The starting design was a nanobody set against a DUF7700 domain-containing protein from a Gammaproteobacteria bacterium.

Target: MPADTTTLDMIEAGDLLFAVEYRHVGSEEGPSVHVFGEIDGTQEEILRFDCFNKAPHYHYGFSYIDQPAIPIDTTAVGDPLEWVCGRIQKRLPEMLTKAGAPMLSASCDPERLEEVAVTLEKRAHELTLDSS

Starting nanobody: QVQLQESGGGLVQAGGSLRLSCAASGNIYSISFAGWYRQAPGKEREFVAGISSSGTTFYADSVKGRFTISRDNAKNTVYLQMNSLKPEDTAVYYCAVIVFLDSNSGRKKAYWGQGTQVTVSS

Predicted complex (target, then binder):
């Protein structure tokens, strides 16, 4: 979890907010993509995708105690960042439902999510360039 | 080790065209992302255009419709076609790439070129 969400540049799609940051966690590093949504008047992290260099994975943040890290199998999907952006663009309602937040699916306009996914990917590449 | 060789810069009249090239050489499995950035004197470096491994292109608003980025994967080379050039496009243009060092898609490294001057006279 980043220390202060107000320092991230947020991208809006209806009631959803998206952000990307570059993280260093132990021996791992890489872009982390965040999906936030408003639940009962409070912004909650619904999903986090950690596109780390050694063990990329994602979390359902909303119920994190009961939702362990799920590996992103790079042998099957290739570049974890591109896979994540594809999931946001094309599969976000499914993932929101699995995270326990199906009410946020009304914010999943396909055209807007395509714009969001492109913006997130560009920002992640730029952050990677700057971290080197 | 990876090395980037930029070419194609120079002096051009407003309204003219230039084509920048960036050839990457060395121990590269593949290019994940390639982009062009520019920096004018006294200003911060800014993004111009980029292209991902899947072919998705990205453009700064200031260059949309005038610049086209492309890549030739067989040559590990990225191109920036710059049309309808304006004096405000004057800058040093830097190529930047993120490469995969091997088939492990999590292991990436970034490289920057030395820059090539583009000067657009009014």
């Amino acid at each position: 979890m980043p220390a202060d969400t107000t320092t991230l540049d947020m991208i809006e799609a209806g009631d959803l907010l998206f952000a990307v940051e570059y993280r260093h966690v132990g021996s791992e590093e890489g872009p982390s993509v965040h999906v936030f949504g408003e639940i009962d008047g409070t912004q909650e992290e619904i999903l986090r995708f950690d596109c780390f260099n050694k063990a990329p994975h994602y979390h359902y943040g909303f119920s994190y105690i009961d939702q362990p890290a799920i590996p992103i199998d790079t042998t099957a999907v290739g570049d974890p960042l591109e896979w994540v952006c594809g999931r946001i663009q094309k599969r976000l309602p499914e993932m929101l439902t699995k995270a326990g937040a199906p009410m946020l699916s009304a914010s999943c306009d396909p055209e807007r999510l395509e714009e969001v996914a492109v913006t997130l990917e560009k920002r992640a590449h730029e952050l990677t360039l700057d971290s080197s | 080790q990876v090395q980037l060789q930029e070419s194609g810069g120079g002096l051009v009249q407003a309204g003219g065209s230039l084509r920048l090239s960036c050839a990457a050489s060395g121990n590269i499995y593949s290019i994940s992302f390639a982009g062009w950035y520019r920096q004018a004197p006294g200003k911060e470096r800014e993004f111009v255009a980029g292209i991902s491994s899947s072919g998705t292109t990205f453009y700064a608003d200031s260059v949309k419709g005038r610049f086209t980025i492309s890549r030739d994967n067989a040559k590990n080379t990225v191109y920036l076609q710059m049309n309808s050039l304006k004096p405000e496009d004057t800058a040093v243009y830097y190529c930047a790439v993120i490469v995969f060092l091997d088939s492990n898609s999590g292991r990436k490294k970034a490289y920057w070129g030395q820059g090539t001057q583009v000067t657009v006279s009014s």

All structures and binding effects described here were computed, not measured. Numbering runs sequentially along each chain rather than following an antibody scheme.

The nanobody lay along the target helix spanning Val118 to Leu129. Its Phe33, Tyr37, Ala96, Ile98, Ala110 and Trp112 surrounded target Leu129, while its Phe47 and Phe58 met target Lys122. Binder Ser53 hydrogen-bonded to target Glu82, and CDR3 reached a neighbouring loop, where binder Lys108 formed a salt bridge with target Asp79.

## Design 1: S54H/F58K/F100R/G106T

In CDR2, Ser54 grazed target Glu82 and Phe58 lay against Val118, Glu121 and Lys122. In CDR3, Phe100 rested on target Asp79 and Gly106 brushed Phe52 and Asn53. Predicted affinity decreased sharply, and the starting design remained the running best. No reliable pose emerged. Losing two interface rings may have hurt, but the four replacements cannot be separated.

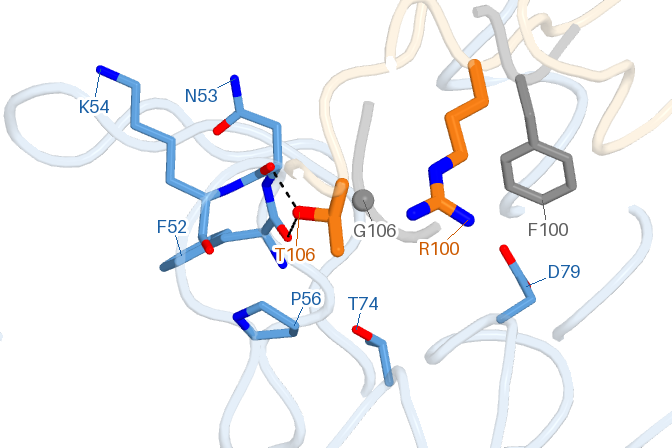
G106T and F100R near target Phe52, Asn53 and Asp79, with old side chains gray, new ones orange and target residues blue. In every panel, a dashed line is a polar contact in that particular model; some don't hold up in repeat predictions, and the text doesn't count them.

## Design 2: F33Y

Phe33 in CDR1 contacted target His125 and Leu129. With tyrosine there, predicted binding was improved, making this the running best. Tyr33 kept the His125 contact, though not the one to Leu129, and framework Tyr37 gained a hydrogen bond to target Glu126. The hydroxyl may suit this partly polar helix face while the ring preserves packing.

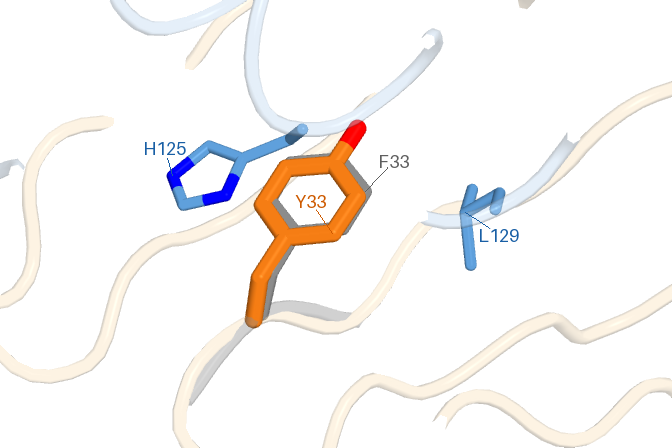
F33Y beside target His125 and Leu129.

## Design 3: Y33S/A110N

Tyr33 rested against target His125, and Ala110 in CDR3 against Leu129. The pair scored far below the running best and was dropped. The complex could not be modelled with confidence. Removing a ring and putting a polar amide beside a leucine could each have disrupted packing on the helix.

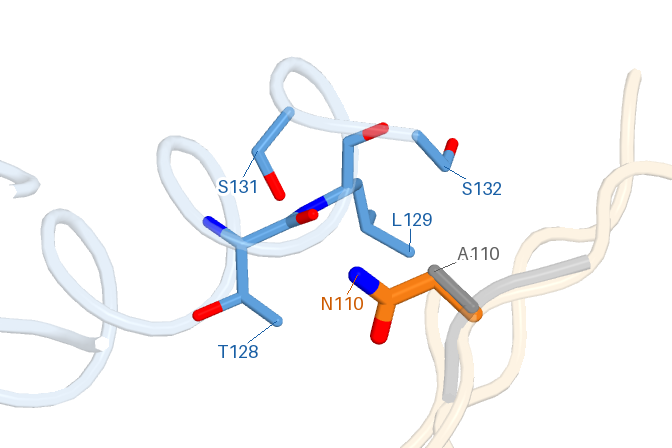
A110N, laid onto the earlier pose, near target Thr128, Leu129, Ser131 and Ser132.

## Design 4: S54G/S105Y/R107D/A110G

Ser54 and Arg107 only skimmed target Glu82 and Asn53, respectively. Ser105 touched target Gly78, and Ala110 touched Leu129. Computed binding went up, and all four replacements were carried forward.

Tyr105 spread across target Thr74, Gly78 and Asp79, Asp107 hydrogen-bonded to Asn53, and the Gly110 backbone bonded to Ser132. Gly54 stayed marginal. Binder Ser32 also gained a hydrogen bond to target Asp79, while binder Tyr33 and Thr56 reached Leu129 and Val118, respectively. Broader loop coverage plausibly helped, though no single replacement can be credited.

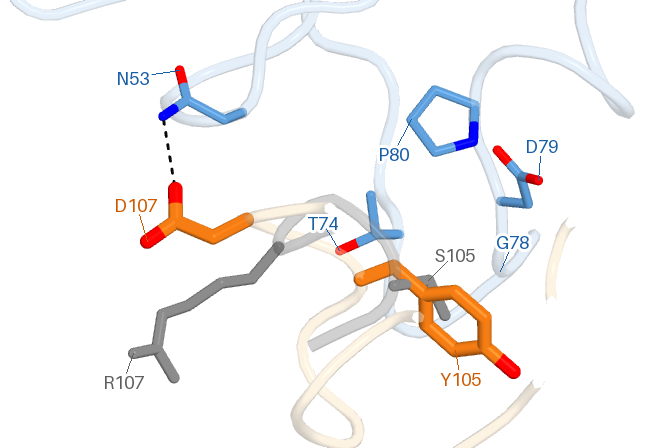
S105Y and R107D among target Asn53, Thr74, Gly78, Asp79 and Pro80.

## Design 5: S32Q/N104T/Y105S/D107T

Ser32, the Asn104 backbone and Asp107 hydrogen-bonded to target Asp79, Thr74 and Asn53, respectively, while Tyr105 covered Thr74, Gly78 and Asp79. This design ranked worse and was set aside. Gln32 kept the Asp79 bond and reached target His125, but the three new CDR3 residues made faint contact at most. Binder Tyr37 also lost its bond to target Glu126. A loosened CDR3 probably outweighed anything glutamine added.

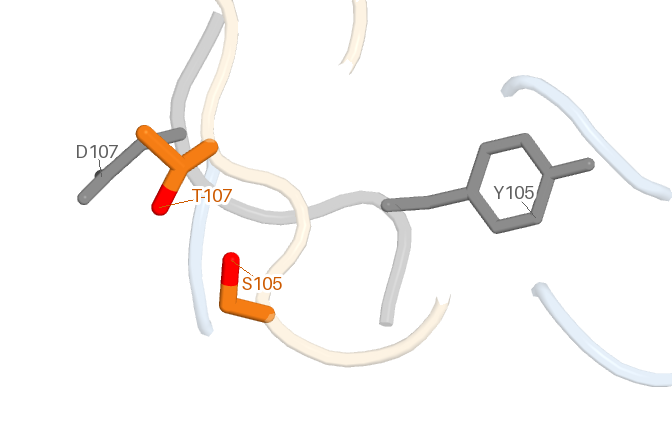
Y105S and D107T, with the old binder laid onto the new pose and no target residue close enough to draw.

## Design 6: Y105T/D107E

Tyr105 lay over the target loop around Gly78, and Asp107 bonded to target Asn53. Predicted binding was reduced, so the running best stood. Thr105 found no stable contact, Glu107 merely brushed Asn53, and binder Asn104 lost its bond to target Thr74. Threonine may be too short to cover the loop, and glutamate, despite keeping the charge, too long for the hydrogen bond.

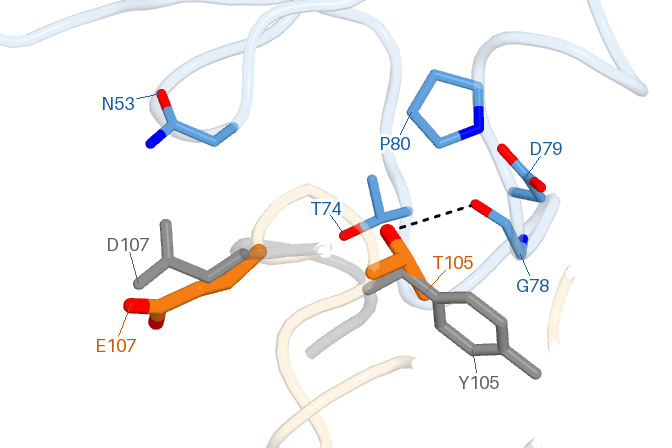
Y105T and D107E near target Asn53, Thr74, Gly78 and Asp79.

## Design 7: S32R/G110R

Ser32 hydrogen-bonded to target Asp79, and the Gly110 backbone to Ser132. The two arginines scored below the running best and were not kept. Yet Arg32 formed a salt bridge with target Asp79, and Arg110 formed one with Glu29 while also engaging Thr128, Leu129 and Ser131. Binder Asp107 lost its bond to target Asn53, but the contacts otherwise explain little. Burying and ordering long charged side chains may have offset the new pairings.

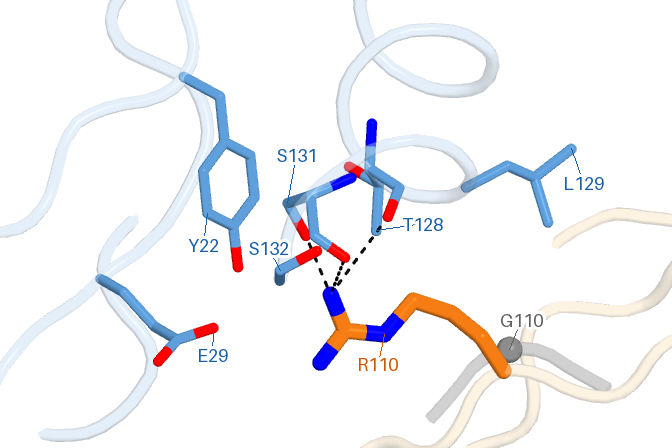
G110R near target Glu29, Thr128, Leu129 and Ser131.

## Design 8: Y33D

The Tyr33 ring lay against target His125 and Leu129. Computed binding went down steeply, and tyrosine stayed. Asp33 still touched His125 but brought a negative charge close to target Asp79 and Glu121. Binder Tyr105 and Asp107 lost contacts too. Repulsion, together with the missing ring, is the likely cause.

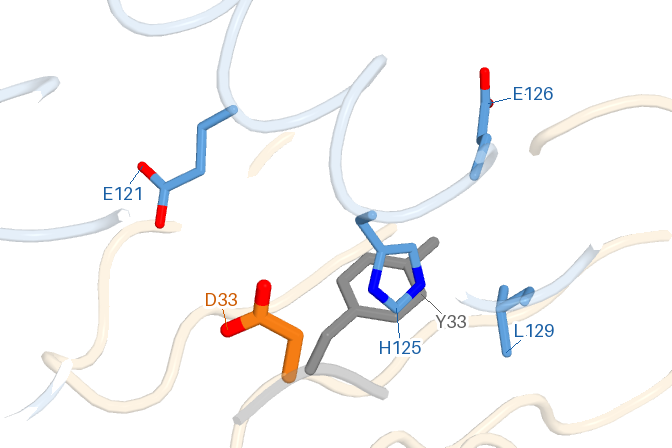
Y33D near target Glu121, His125, Glu126 and Leu129.

## Design 9: Y33W/K109Q

Tyr33 spanned target His125 and Leu129, whereas Lys109 in CDR3 hardly reached Ser132. Predicted affinity decreased, leaving the running best in place. Trp33 contacted only His125, Gln109 remained peripheral, and binder Thr56 and Phe58 lost touch with target Val118 and Glu121, respectively. The larger ring may have nudged CDR2 off the helix, although it was not tested alone.

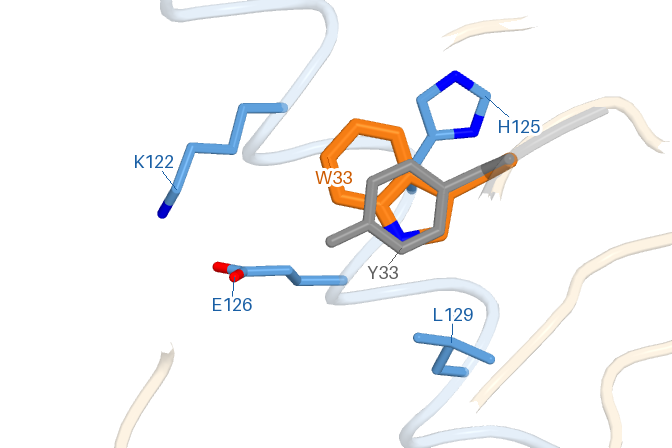
Y33W beside target Lys122, His125, Glu126 and Leu129.

## Design 10: Y33E

This replacement again removed the ring lying on target His125 and Leu129. It ranked far worse and was discarded. Glu33 hydrogen-bonded to His125 but sat near target Asp79, Glu82 and Glu121. Binder Arg45 gained a salt bridge with target Asp130, while binder Tyr37, Thr56 and Phe58 lost helix contacts. As with aspartate, the acidic surroundings appear to disfavor another negative charge.

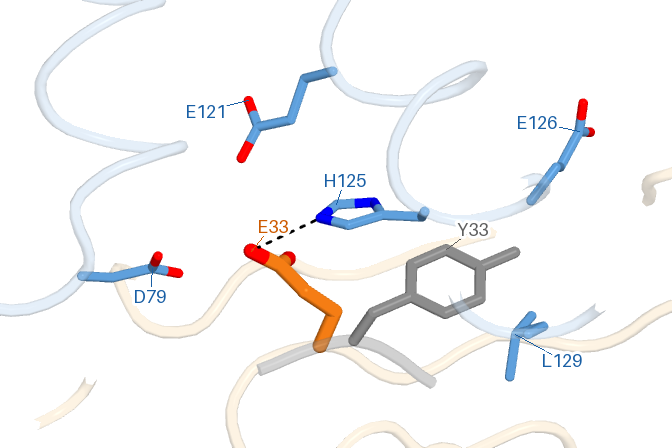
Y33E near target Asp79, Glu121, His125 and Leu129.

## Design 11: Y33F/I98P

Tyr33 and CDR3 Ile98 both contacted target His125 and Leu129, and Ile98 also met Thr128. Predicted binding was greatly reduced, and neither replacement was kept. There was no trustworthy pose. Since the starting design had docked with Phe33, proline is the stronger suspect: it removes a backbone NH and could distort the base of CDR3.

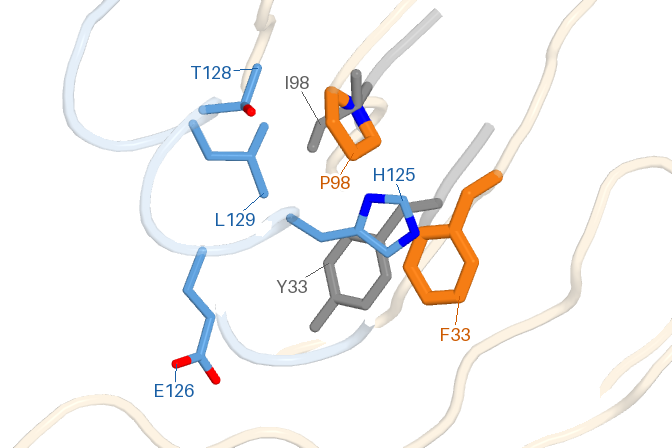
I98P and Y33F beside target His125, Glu126, Thr128 and Leu129.

## Design 12: I28F/G106A

Ile28 in CDR1 had no lasting target contact, and Gly106 only grazed target Asn53. The design scored above the running best and replaced it. Phe28 stayed off the interface, while Ala106 settled against target Asn53 and Pro56. Binder Asp107 gained packing against target Asn53, and Phe58 against His125, although binder Ser32, Thr56 and Tyr105 each lost a contact. The added methyl may fill a small gap, but an indirect effect of Phe28 cannot be excluded.

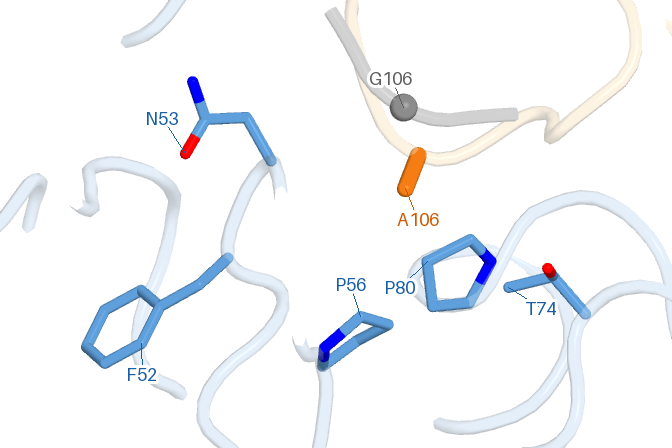
G106A near target Phe52, Asn53, Pro56, Thr74 and Pro80.

## Design 13: Y111W

Tyr111, at the end of CDR3, made only glancing contact with target Leu129. Predicted binding was essentially unchanged, and tyrosine was retained. Trp111 was just as marginal, suggesting that extra ring area here has little to rest on.

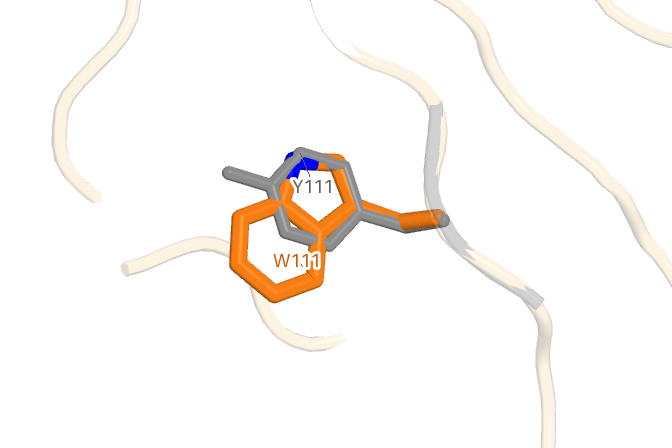
Y111W, with no target residue close enough to draw.

## Design 14: S32N/F58V/Y105S/G110H

Ser32 skimmed target Asp79 and Glu82, and Phe58 covered Val118, Glu121, Lys122 and His125. Tyr105 touched target Gly78, and the Gly110 backbone bonded to Ser132. Computed binding went down, so the running best held. Asn32 hydrogen-bonded to target Asp79, Ser105 kept Gly78, and His110 bonded to the backbone of Thr128, Leu129 and Ser131. Val58, however, scarcely reached the helix, and that lost coverage may have outweighed the new bonds.

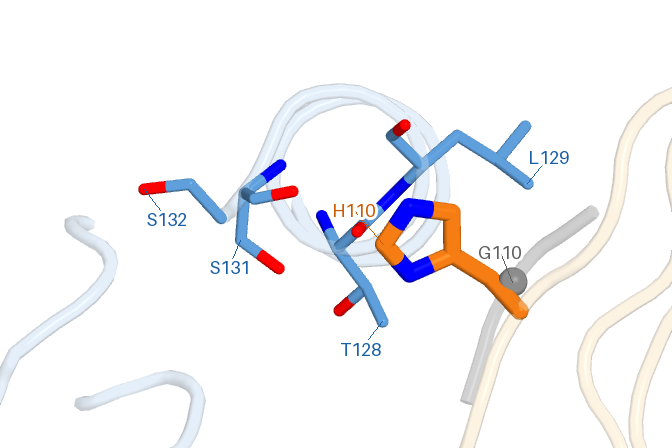
G110H near target Thr128, Leu129, Ser131 and Ser132.

## Design 15: G54K/I98P

The Gly54 backbone hydrogen-bonded to target Glu82, and Ile98 lay against His125, Thr128 and Leu129. The design ranked much worse and was not adopted. Lys54 touched Glu82 without forming a salt bridge or keeping the backbone bond. Pro98 retained only Leu129, and binder Ala106 and Asp107 lost their packing on target Asn53. Proline again looks responsible, though it was never tested alone.

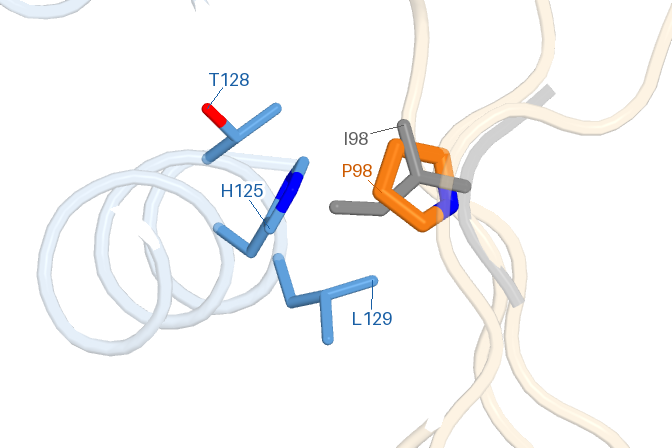
I98P beside target His125, Thr128 and Leu129.

## What the predictions favor

Design 12 was the best overall. It carried I28F/F33Y/S54G/S105Y/G106A/R107D/A110G, ranked far better than the start, and had a confidently predicted interface.

Final nanobody: QVQLQESGGGLVQAGGSLRLSCAASGNFYSISYAGWYRQAPGKEREFVAGISSGGTTFYADSVKGRFTISRDNAKNTVYLQMNSLKPEDTAVYYCAVIVFLDSNYADKKGYWGQGTQVTVSS

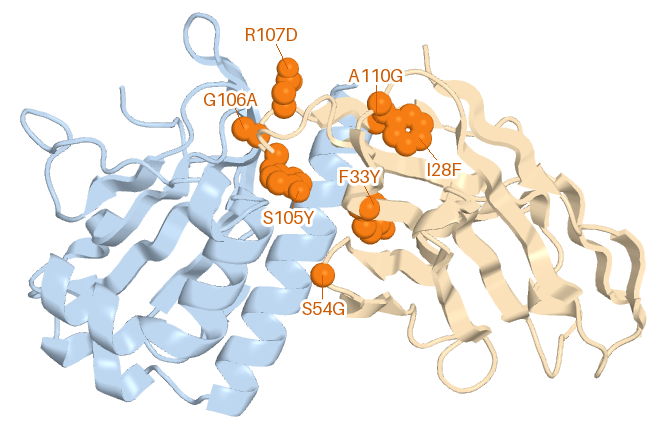
The whole final complex, with the target pale blue, the binder pale orange and side chains that differ from the start as orange spheres.

The predictions favor aromatic and hydrophobic coverage of the target helix. In the final model, binder Tyr33 met target His125, Phe58 spanned Val118 to His125, and Phe47 met Lys122. Binder Tyr37, Ala96, Ile98 and Trp112 enclosed target Leu129, with Tyr37 also bonding to Glu126. Tyrosine at 33 has the clearest support, having been tested alone.

Around the helix, the models favor a close fit with mostly compact side chains: binder Ser53 and Gly54 at target Glu82, Ala106 and Asp107 at Asn53, and Gly110 at Ser132. Binder Asn104, Tyr105, Phe100 and Lys108 held the target loop from Thr74 to Asp79, with the lysine supplying a complementary charge. These preferences are less certain, because the residues were either changed in groups or never varied.

The predictions argue most firmly against acidic residues at binder position 33. More tentatively, they disfavor proline at 98, loss of the ring at 58 or 105, and bulky residues at 110, even when these bring new hydrogen bonds or salt bridges.